# Side-chain replacements in a minibinder against a salivary lipocalin

The target was salivary lipocalin from Ornithodoros coriaceus.

Target sequence: MGRLAAILTCWLVAGVAKSNAQCAVQTDLDAWNLLDPAMHHTFLLESSTKPNPKDCLRAIAQGNPVKPNAQVTLRFKTEKGWEATNWKFVTDGPKMTATLGDRKEEGTIVYGDRTCHVIVLGSGNIEYWKRSDSSDPNPCCQQVFDNKRAGRDFREPQKKDCTGA

Starting binder sequence: SRDIAYIRSLVAQAKFARKQGDVSNARFLLGLAARAFREYRRAITDPADRREYRRLYREYLAERRLLA

The two are predicted to dock like this:
């Protein structure tokens, strides 16, 4: 076990030390706090169990919403370039319902802090969303995502080329 | 005011996106900011808020130029 192995072991231990009891599934979260104008941050879809999630998907809260209603733009990349859809959100405690015309998506936030959150969708798919400006080494969202997905396959929509026009 | 806070957030997020190389999102956020500047200009009457509006507009223009 050389010095390189000791360095790697130290880094792994530091990562594990950030996985503690506060990573427990939460049921009293207020989903509105993700959509509050004071939290007008771009959220990136980091990981999803959906088989075909939108490439480079990000969520941008818009305007001056009045609780429990919000407007969120979902931006994503397709073969034709960047597209955007504007969704109406309604919150109820930890639950979110998003609509666009007759399209509907429901989700429940099971963990969240100021840098990330994990949502269980009505379909049973799991999503891990991360604030775009976060360099936070908080592994809790990753741990909760992995626990909830229970070994299912997942995609990482930001692992595409998201930097172009 | 909430209108100023929203504009400030959009410009700040656009700047961050540009610095991360996310040009498409930076341009989108500046587009939202441009719309917000137009929509809220008449609602912003407090002198301090008007000074901040002008400061943010200069910052917005600088960011737009950097993305050109």
């Amino acid at each position: 076990m050389g010095r390189l192995a000791a360095i790697l072991t130290c880094w792994l231990v530091a990562g594990v030390a950030k996985s503690n009891a506060q990573c427990a599934v939460q049921t009293d979260l207020d989903a509105w706090n993700l959509l509050d104008p004071a939290m007008h941050h771009t959220f990136l879809l980091e990981s999803s169990t959906k088989p075909n999630p939108k490439d480079c998907l990000r969520a941008i809260a818009q305007g001056n919403p009045v609780k429990p209603n919000a407007q969120v733009t979902l931006r994503f990349k397709t073969e034709k370039g960047w597209e955007a859809t504007n969704w109406k959100f309604v919150t109820d405690g930890p639950k979110m319902t998003a609509t666009l015309g007759d399209r509907k998506e429901e989700g429940t936030i099971v963990y969240g802090d100021r840098t990330c959150h994990v949502i269980v969708l009505g379909s049973g798919n799991i999503e891990y969303w991360k604030r775009s400006d976060s360099s936070d080494p908080n592994p809790c969202c990753q741990q909760v995502f992995d626990n909830k997905r229970a070994g299912r396959d997942f995609r990482e929509p930001q692992k595409k080329d998201c930097t172009g026009a | 005011s909430r209108d100023i806070a929203y504009i400030r957030s959009l410009v700040a997020q656009a700047k961050f996106a540009r610095k991360q190389g996310d040009v498409s999102n930076a341009r989108f956020l500046l587009g939202l900011a441009a719309r917000a500047f137009r929509e809220y200009r008449r609602a912003i009457t407090d002198p301090a808020d008007r000074r901040e509006y002008r400061r943010l507009y200069r910052e917005y223009l600088a960011e737009r130029r950097l993305l050109a």

All structures and binding effects here are model predictions, and experiments might show otherwise.

## Polar and aromatic contacts across two helices

Design 1 introduced Asp22Gln and Asn25Gln into the starting binder. Asp22, in the loop between helices 1 and 2, had formed a salt bridge with target Arg58, while Asn25, in helix 2, had hydrogen-bonded to target Thr42 and Arg75. For binding, the pair was predicted to be beneficial, and this design became the running best. Gln22 rested against target Thr163, and Gln25 hydrogen-bonded to both arginines. The longer amide at position 25 may have made up for the lost salt bridge.

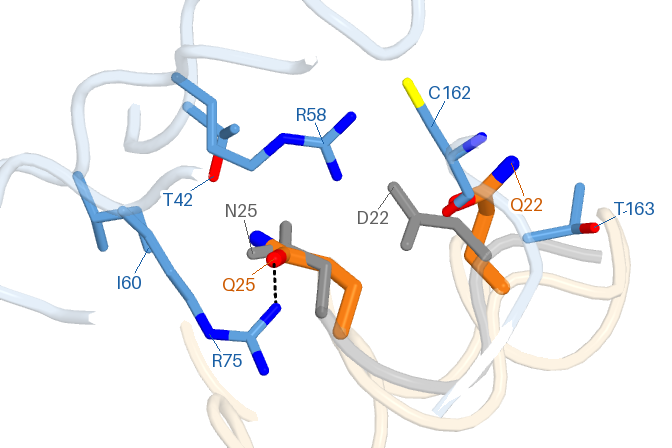
Asn25Gln and Asp22Gln near target Thr42, Arg58, Arg75 and Thr163, with old side chains gray, new ones orange and target residues blue. Each close-up shows one of several predicted models, with close polar atoms joined by dashes; some don't hold up in repeat predictions, and the text doesn't count them.

Design 2 combined Gln13Glu and Leu61Arg. Gln13, in helix 1, had touched target His41 and hydrogen-bonded to Thr42, including its backbone; Leu61, in helix 3, had no consistent target contact. The variant's predicted grip was far looser than before. No reliable binding arrangement emerged. Glutamate lacks the amide hydrogens that glutamine donates, which could have disrupted the bonding to Thr42.

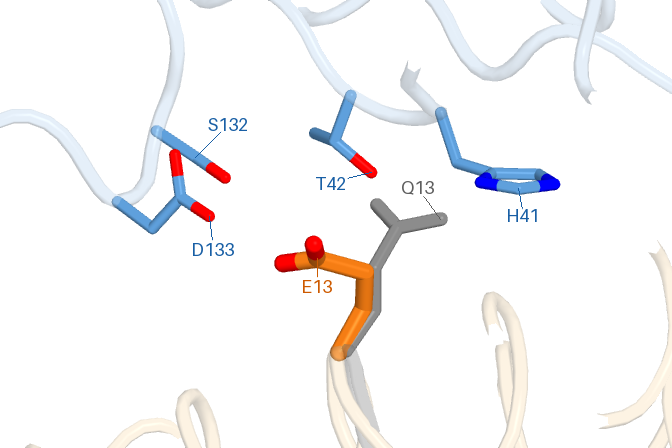
Gln13Glu, overlaid on the earlier pose, near target His41, Thr42 and Asp133.

Design 3 paired Ala5Gly with Phe28Leu. Ala5, in helix 1, had made no lasting contact, whereas Phe28, in helix 2, had lain against target Ile60, Thr73 and Arg75. Built from the running best, this variant was predicted to be much the weaker binder. Its placement was uncertain. Leucine may have covered this strand surface less well than a flat ring, and glycine may have destabilized the helix.

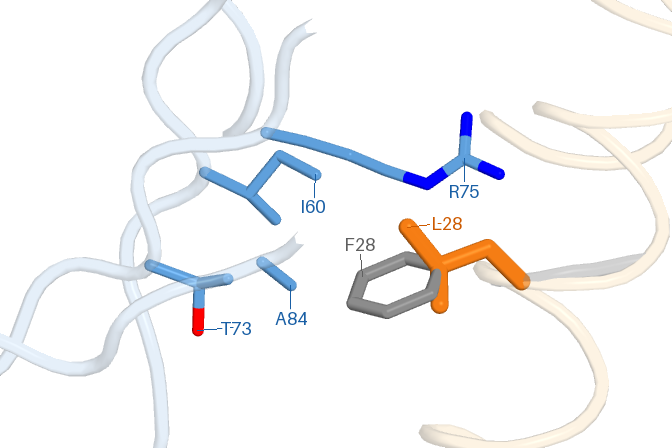
Phe28Leu, overlaid on the earlier pose, near target Ile60, Thr73 and Arg75.

Design 4 changed the same ring by Phe28Tyr and added Tyr40Asn, at a helix 2 residue that had grazed target Gly63 and Asn64. For binding, the combination was computed to be strongly detrimental. The complex could not be modelled convincingly. The added hydroxyl may have fitted poorly against the target's strands, although its effect was not isolated.

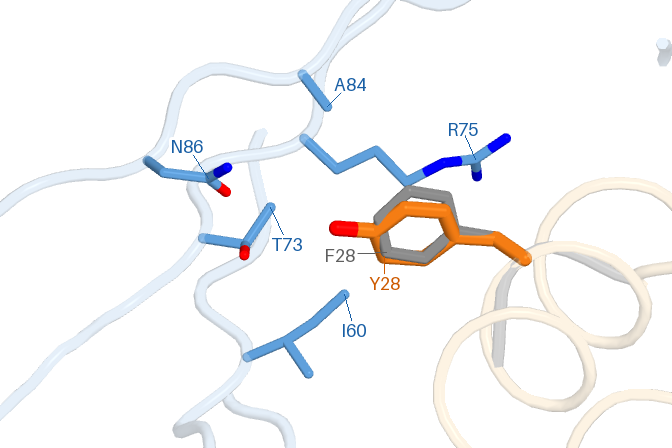
Phe28Tyr, overlaid on the earlier pose, near target Ile60, Thr73, Arg75 and Asn86.

## The start of helix 1 and the face of helix 2

Design 5 carried Arg2His and Leu29Met. In the running best, Arg2 had formed a salt bridge with target Asp36, and Leu29 had brushed target Thr42 and Ile60. The modelled grip was about as tight as before, so neither replacement was kept. His2 hydrogen-bonded to target Asp36 and Asn64 and touched Ala38, while Met29 settled against Ile60. These contacts may have offset the missing salt bridge.

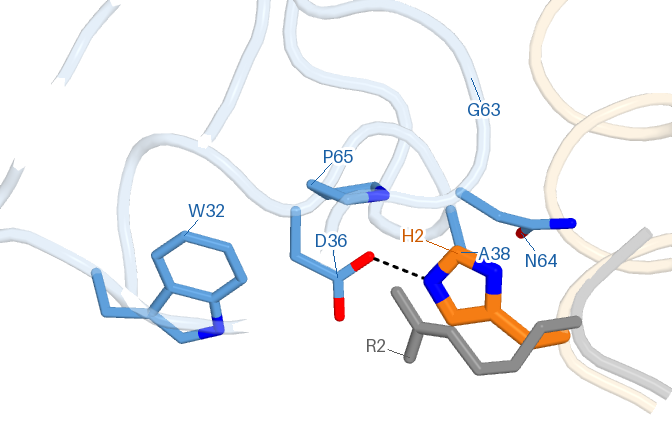
Arg2His near target Asp36, Ala38 and Asn64.

Design 6 introduced Tyr6Thr and Gln25Tyr. Tyr6 had contacted target Pro37, Gln62 and Gly63, hydrogen-bonding to the Gly63 backbone, and Gln25 had linked target Arg58 and Arg75. Relative to the running best, the variant was predicted to be a far weaker binder. It had no well-defined position on the target. Threonine offered little nonpolar surface, and a rigid tyrosine probably could not reproduce the bonds of Gln25.

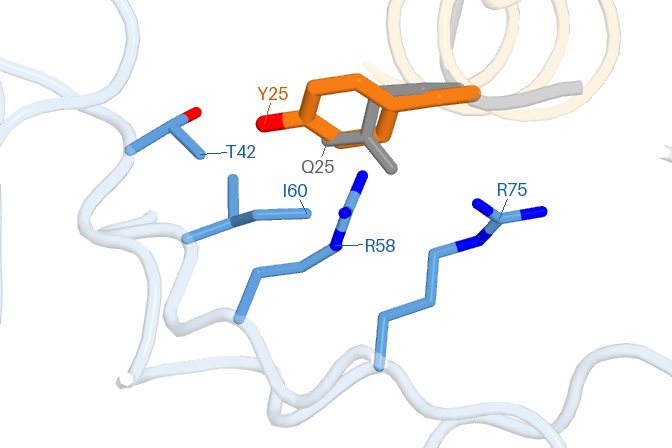
Gln25Tyr, overlaid on the earlier pose, near target Arg58, Ile60 and Arg75.

Design 7 replaced the same tyrosine by Tyr6Ile and added Val23Leu, where valine had just reached target Thr163. For binding, these replacements were predicted to be beneficial, and both entered the running best. Ile6 nestled against target Pro37, Ala38 and Asn64, and binder Arg2 gained a hydrogen bond to Asn64. Leu23 made no persistent contact. A compact hydrophobic side chain may have suited these target loops, though leucine could also have helped by stabilizing helix 2.

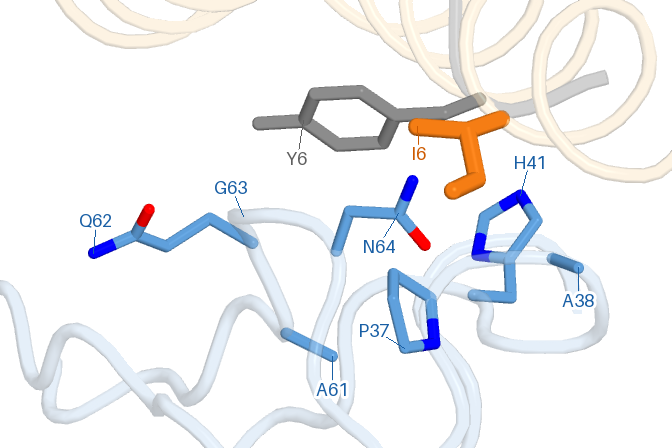
Tyr6Ile near target Pro37, Ala38, Gly63 and Asn64.

## The binder's loop and its flanks

Design 8 made the single replacement Ser24Gln near the start of helix 2. Ser24 had hydrogen-bonded to target Arg75 and touched Trp82 and Ala165. The predicted grip was tighter than before, and this design became the running best. The backbones of binder Gln24 and Leu23 both hydrogen-bonded to the backbone of target Ala165, the last residue of the chain shown, and binder Gln22 leaned against it. Because the new bonds involved backbone atoms, glutamine probably helped indirectly, through local geometry.

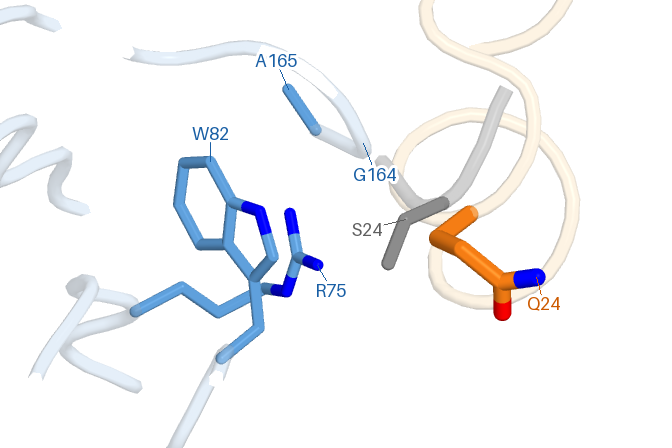
Ser24Gln near target Arg75, Trp82 and Ala165.

Design 9 combined Ser9Asp and Gln22Met. Ser9, in helix 1, had hydrogen-bonded to the backbone of target His40, and Gln22 had touched target Ala165. Derived from the running best, the variant was predicted to bind far more weakly. No dependable complex was obtained. If the serine hydroxyl had been donating to a backbone carbonyl, aspartate could not have taken over that role.

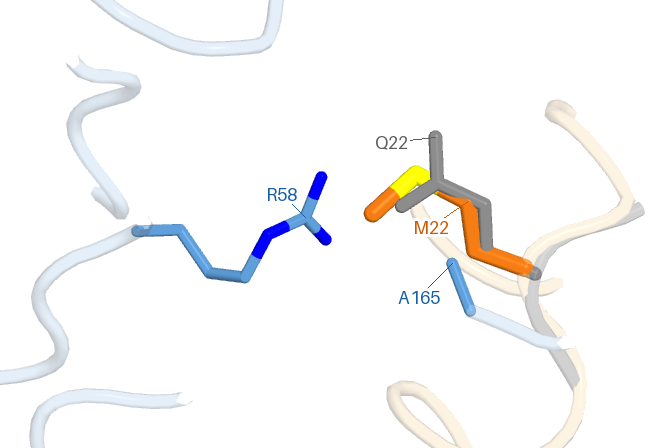
Gln22Met, overlaid on the earlier pose, near target Arg58 and Ala165.

Design 10 paired Gln24Leu with Gln25Tyr. Gln24 had bonded through its backbone to target Ala165, and Gln25 had hydrogen-bonded to target Arg75. The predicted effect on binding was severely detrimental. The binder's location was unresolved. Sharing Gln25Tyr with design 6 cast suspicion on the tyrosine, but neither design tested it alone.

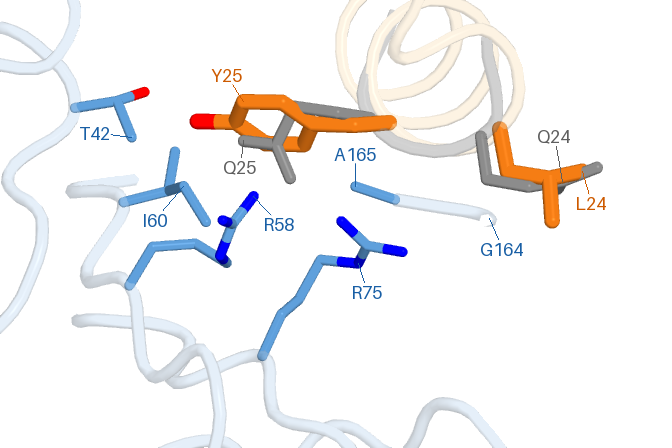
Gln25Tyr and Gln24Leu, overlaid on the earlier pose, near target Arg58, Arg75 and Ala165.

## The middle of the helices and neighboring positions

Design 11 introduced Phe28Ile and Tyr40Val. Phe28 had still covered target Ile60, Thr73 and Arg75, and Tyr40 had rested on target Asn64. The computed grip was much looser than before. No trustworthy arrangement was found. Together with the leucine and tyrosine variants, this suggested a preference for an unsubstituted ring at position 28, although two β-branched residues might also have strained helix 2.

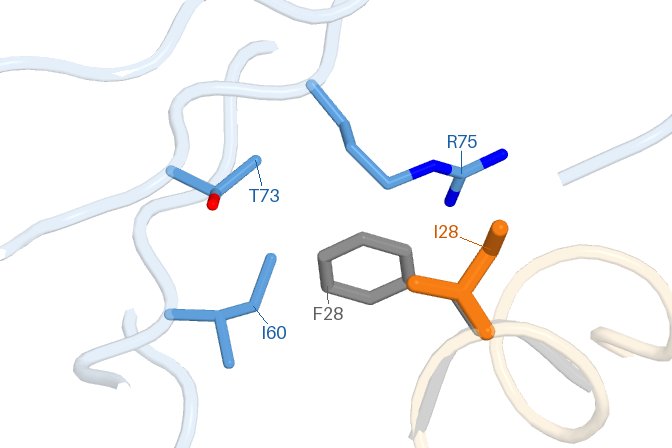
Phe28Ile, overlaid on the earlier pose, near target Ile60, Thr73 and Arg75.

Design 12 tested Gln13Glu alone, at the residue that had engaged target His41 and Thr42. Built from the running best, it was predicted to be by far the weaker binder. Its binding mode was again uncertain, so this replacement could by itself have accounted for design 2. The likely causes were the loss of a hydrogen-bond donor and the cost of placing a charge against the target's backbone.

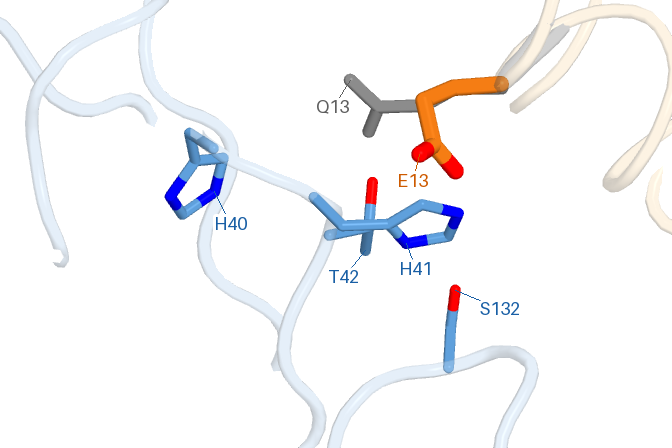
Gln13Glu, overlaid on the earlier pose, near target His40, His41 and Thr42.

Design 13 carried Leu23Ile and Leu32Lys, both in helix 2. The backbone of Leu23 had bonded to target Ala165, and Leu32 had lain against target Gln62. For binding, the pair was predicted to be highly detrimental. The model gave no clear placement. Lysine may have brought a charge into a spot suited to nonpolar contact, or isoleucine may have disturbed the start of the helix.

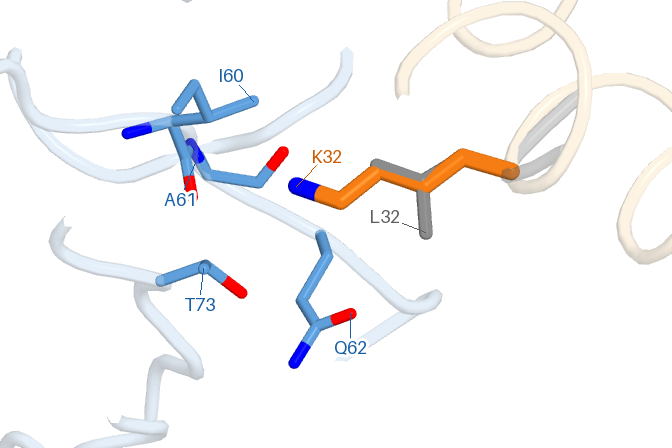
Leu32Lys, overlaid on the earlier pose, near target Ile60, Gln62 and Thr73.

Design 14 combined Ala5Val and Gln22His. Ala5 had by now come to touch target Ala38, and Gln22 had contacted target Ala165. The modelled grip was far looser than before. No credible complex emerged to show why. Valine, bulkier and less suited to a helix than alanine, was one possible cause.

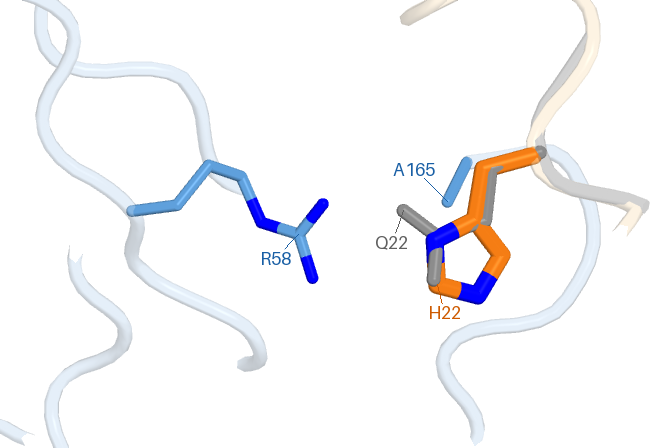
Gln22His, overlaid on the earlier pose, near target Arg58 and Ala165.

## The edges of the interface

Design 15 paired Arg2Tyr with Ser9Asp. Arg2 had formed a salt bridge with target Asp36, touched Ala38, and hydrogen-bonded to Asn64 and the Pro65 backbone; Ser9 had bonded to the target's His40 backbone. Against the running best, this variant was predicted to be a much weaker binder. It could not be positioned reliably. Tyrosine probably could not sustain the arginine's network, but Ser9Asp, shared with design 9, was also suspect.

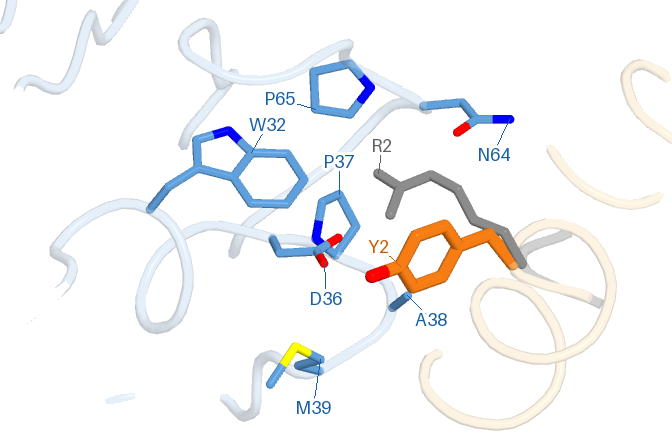
Arg2Tyr, overlaid on the earlier pose, near target Asp36, Ala38, Asn64 and Pro65.

Design 16 introduced Phe16Tyr and Gln24Leu. Phe16, in helix 1, had rested against target Ser132 and Asp133, and Gln24 had made its backbone bond to target Ala165. For binding, the combination was computed to be strongly detrimental. Yet those contacts survived, Tyr16 added a hydrogen bond to the Ser132 backbone, and Leu24 reached target Trp82. The contacts did not explain the decline.

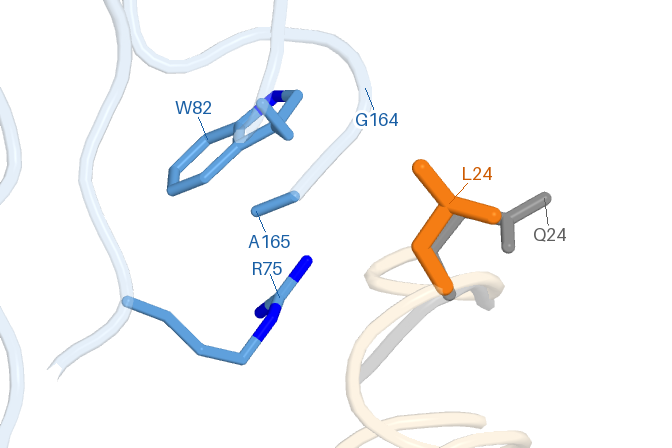
Gln24Leu near target Arg75, Trp82 and Ala165.

Design 17 made only Leu32Val, at the residue lying against target Gln62. Its predicted grip was much looser than before. Val32 still touched Gln62, and binder Gln13 and Gln25 gained contacts with target His40 and Ala165, respectively, but binder Ser9 lost its hydrogen bond to His40. The shorter, β-branched side chain may have shifted the seating of the helices.

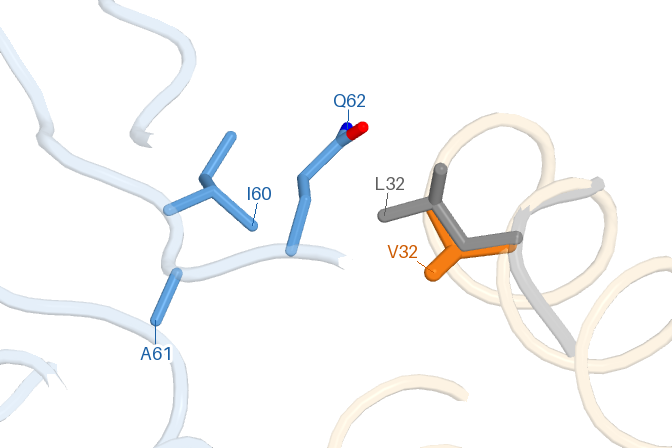
Leu32Val near target Ile60, Ala61 and Gln62.

Design 18 combined Leu29Ile and Tyr40Ala. Leu29 had lightly contacted target Thr42 and Ile60, and Tyr40 had touched target Asn64. Built from the running best, the variant was predicted to be neither clearly stronger nor weaker, and it was not kept. Ile29 retained the light contacts, while Ala40 had no regular partner. The Tyr40 ring thus appeared dispensable, which pointed further toward position 28 in designs 4 and 11.

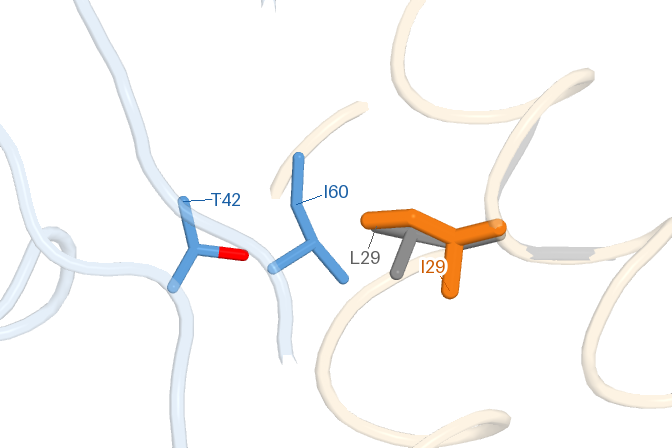
Leu29Ile near target Thr42 and Ile60.

Design 19 carried Arg2Phe and Gln13Thr. Arg2 had held its polar network around target Asp36 and Asn64, and Gln13 had engaged target His41 and Thr42. For binding, the pair was predicted to be severely detrimental. No convincing arrangement was obtained. Phenylalanine has no side-chain hydrogen-bonding groups, and threonine was probably too short to stand in for glutamine.

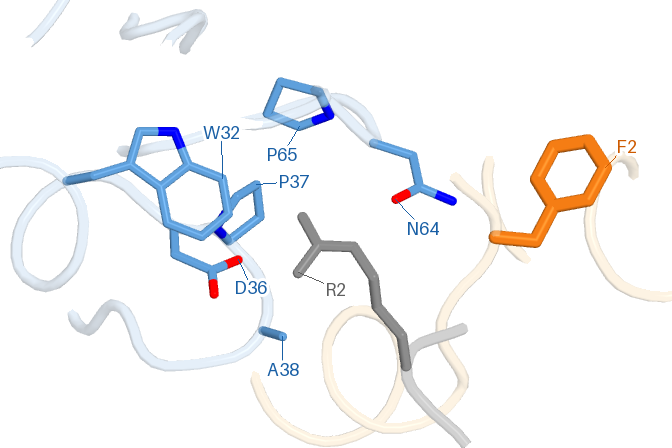
Arg2Phe, overlaid on the earlier pose, near target Asp36, Ala38, Asn64 and Pro65.

## The interface as a whole

The best design overall was design 8, carrying Tyr6Ile, Asp22Gln, Val23Leu, Ser24Gln and Asn25Gln. It was predicted to bind far better than the starting binder, with a confidently modelled interface.

Final binder sequence: SRDIAIIRSLVAQAKFARKQGQLQQARFLLGLAARAFREYRRAITDPADRREYRRLYREYLAERRLLA

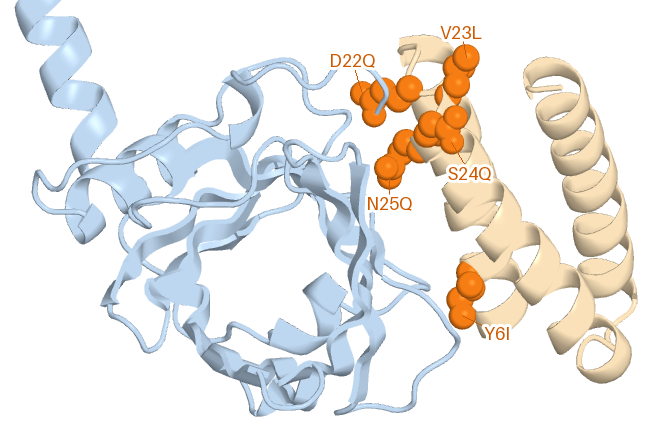
The final complex, with the target pale blue, the binder pale orange and side chains that differ from the start as orange spheres.

Along binder helix 1, the predictions favored hydrogen-bond donors facing the target's loops: Arg2 at Asp36 and Asn64, Ser9 at His40, and above all a neutral Gln13 at Thr42. Histidine appeared tolerable at position 2. Nonpolar contact came from binder Ala5 and Ile6 near target Ala38, and from Phe16 at target Ser132 and Asp133.

In the binder's loop and helix 2, the predictions favored glutamine at positions 22, 24 and 25, with the backbone of residues 23 and 24 meeting target Ala165 and Gln25 reaching target Arg75. They also favored phenylalanine at 28, over target Ile60, Thr73 and Arg75, and leucine at 32, against target Gln62. Binder positions 29 and 40 looked more permissive.

The clearest replacements to avoid were Gln13Glu and Leu32Val, each strongly unfavorable on its own in the predictions. On evidence from paired replacements only, the predictions also disfavored aspartate at 9, leucine at 24, tyrosine at 25, phenylalanine or tyrosine at 2, and each tested substitute for Phe28.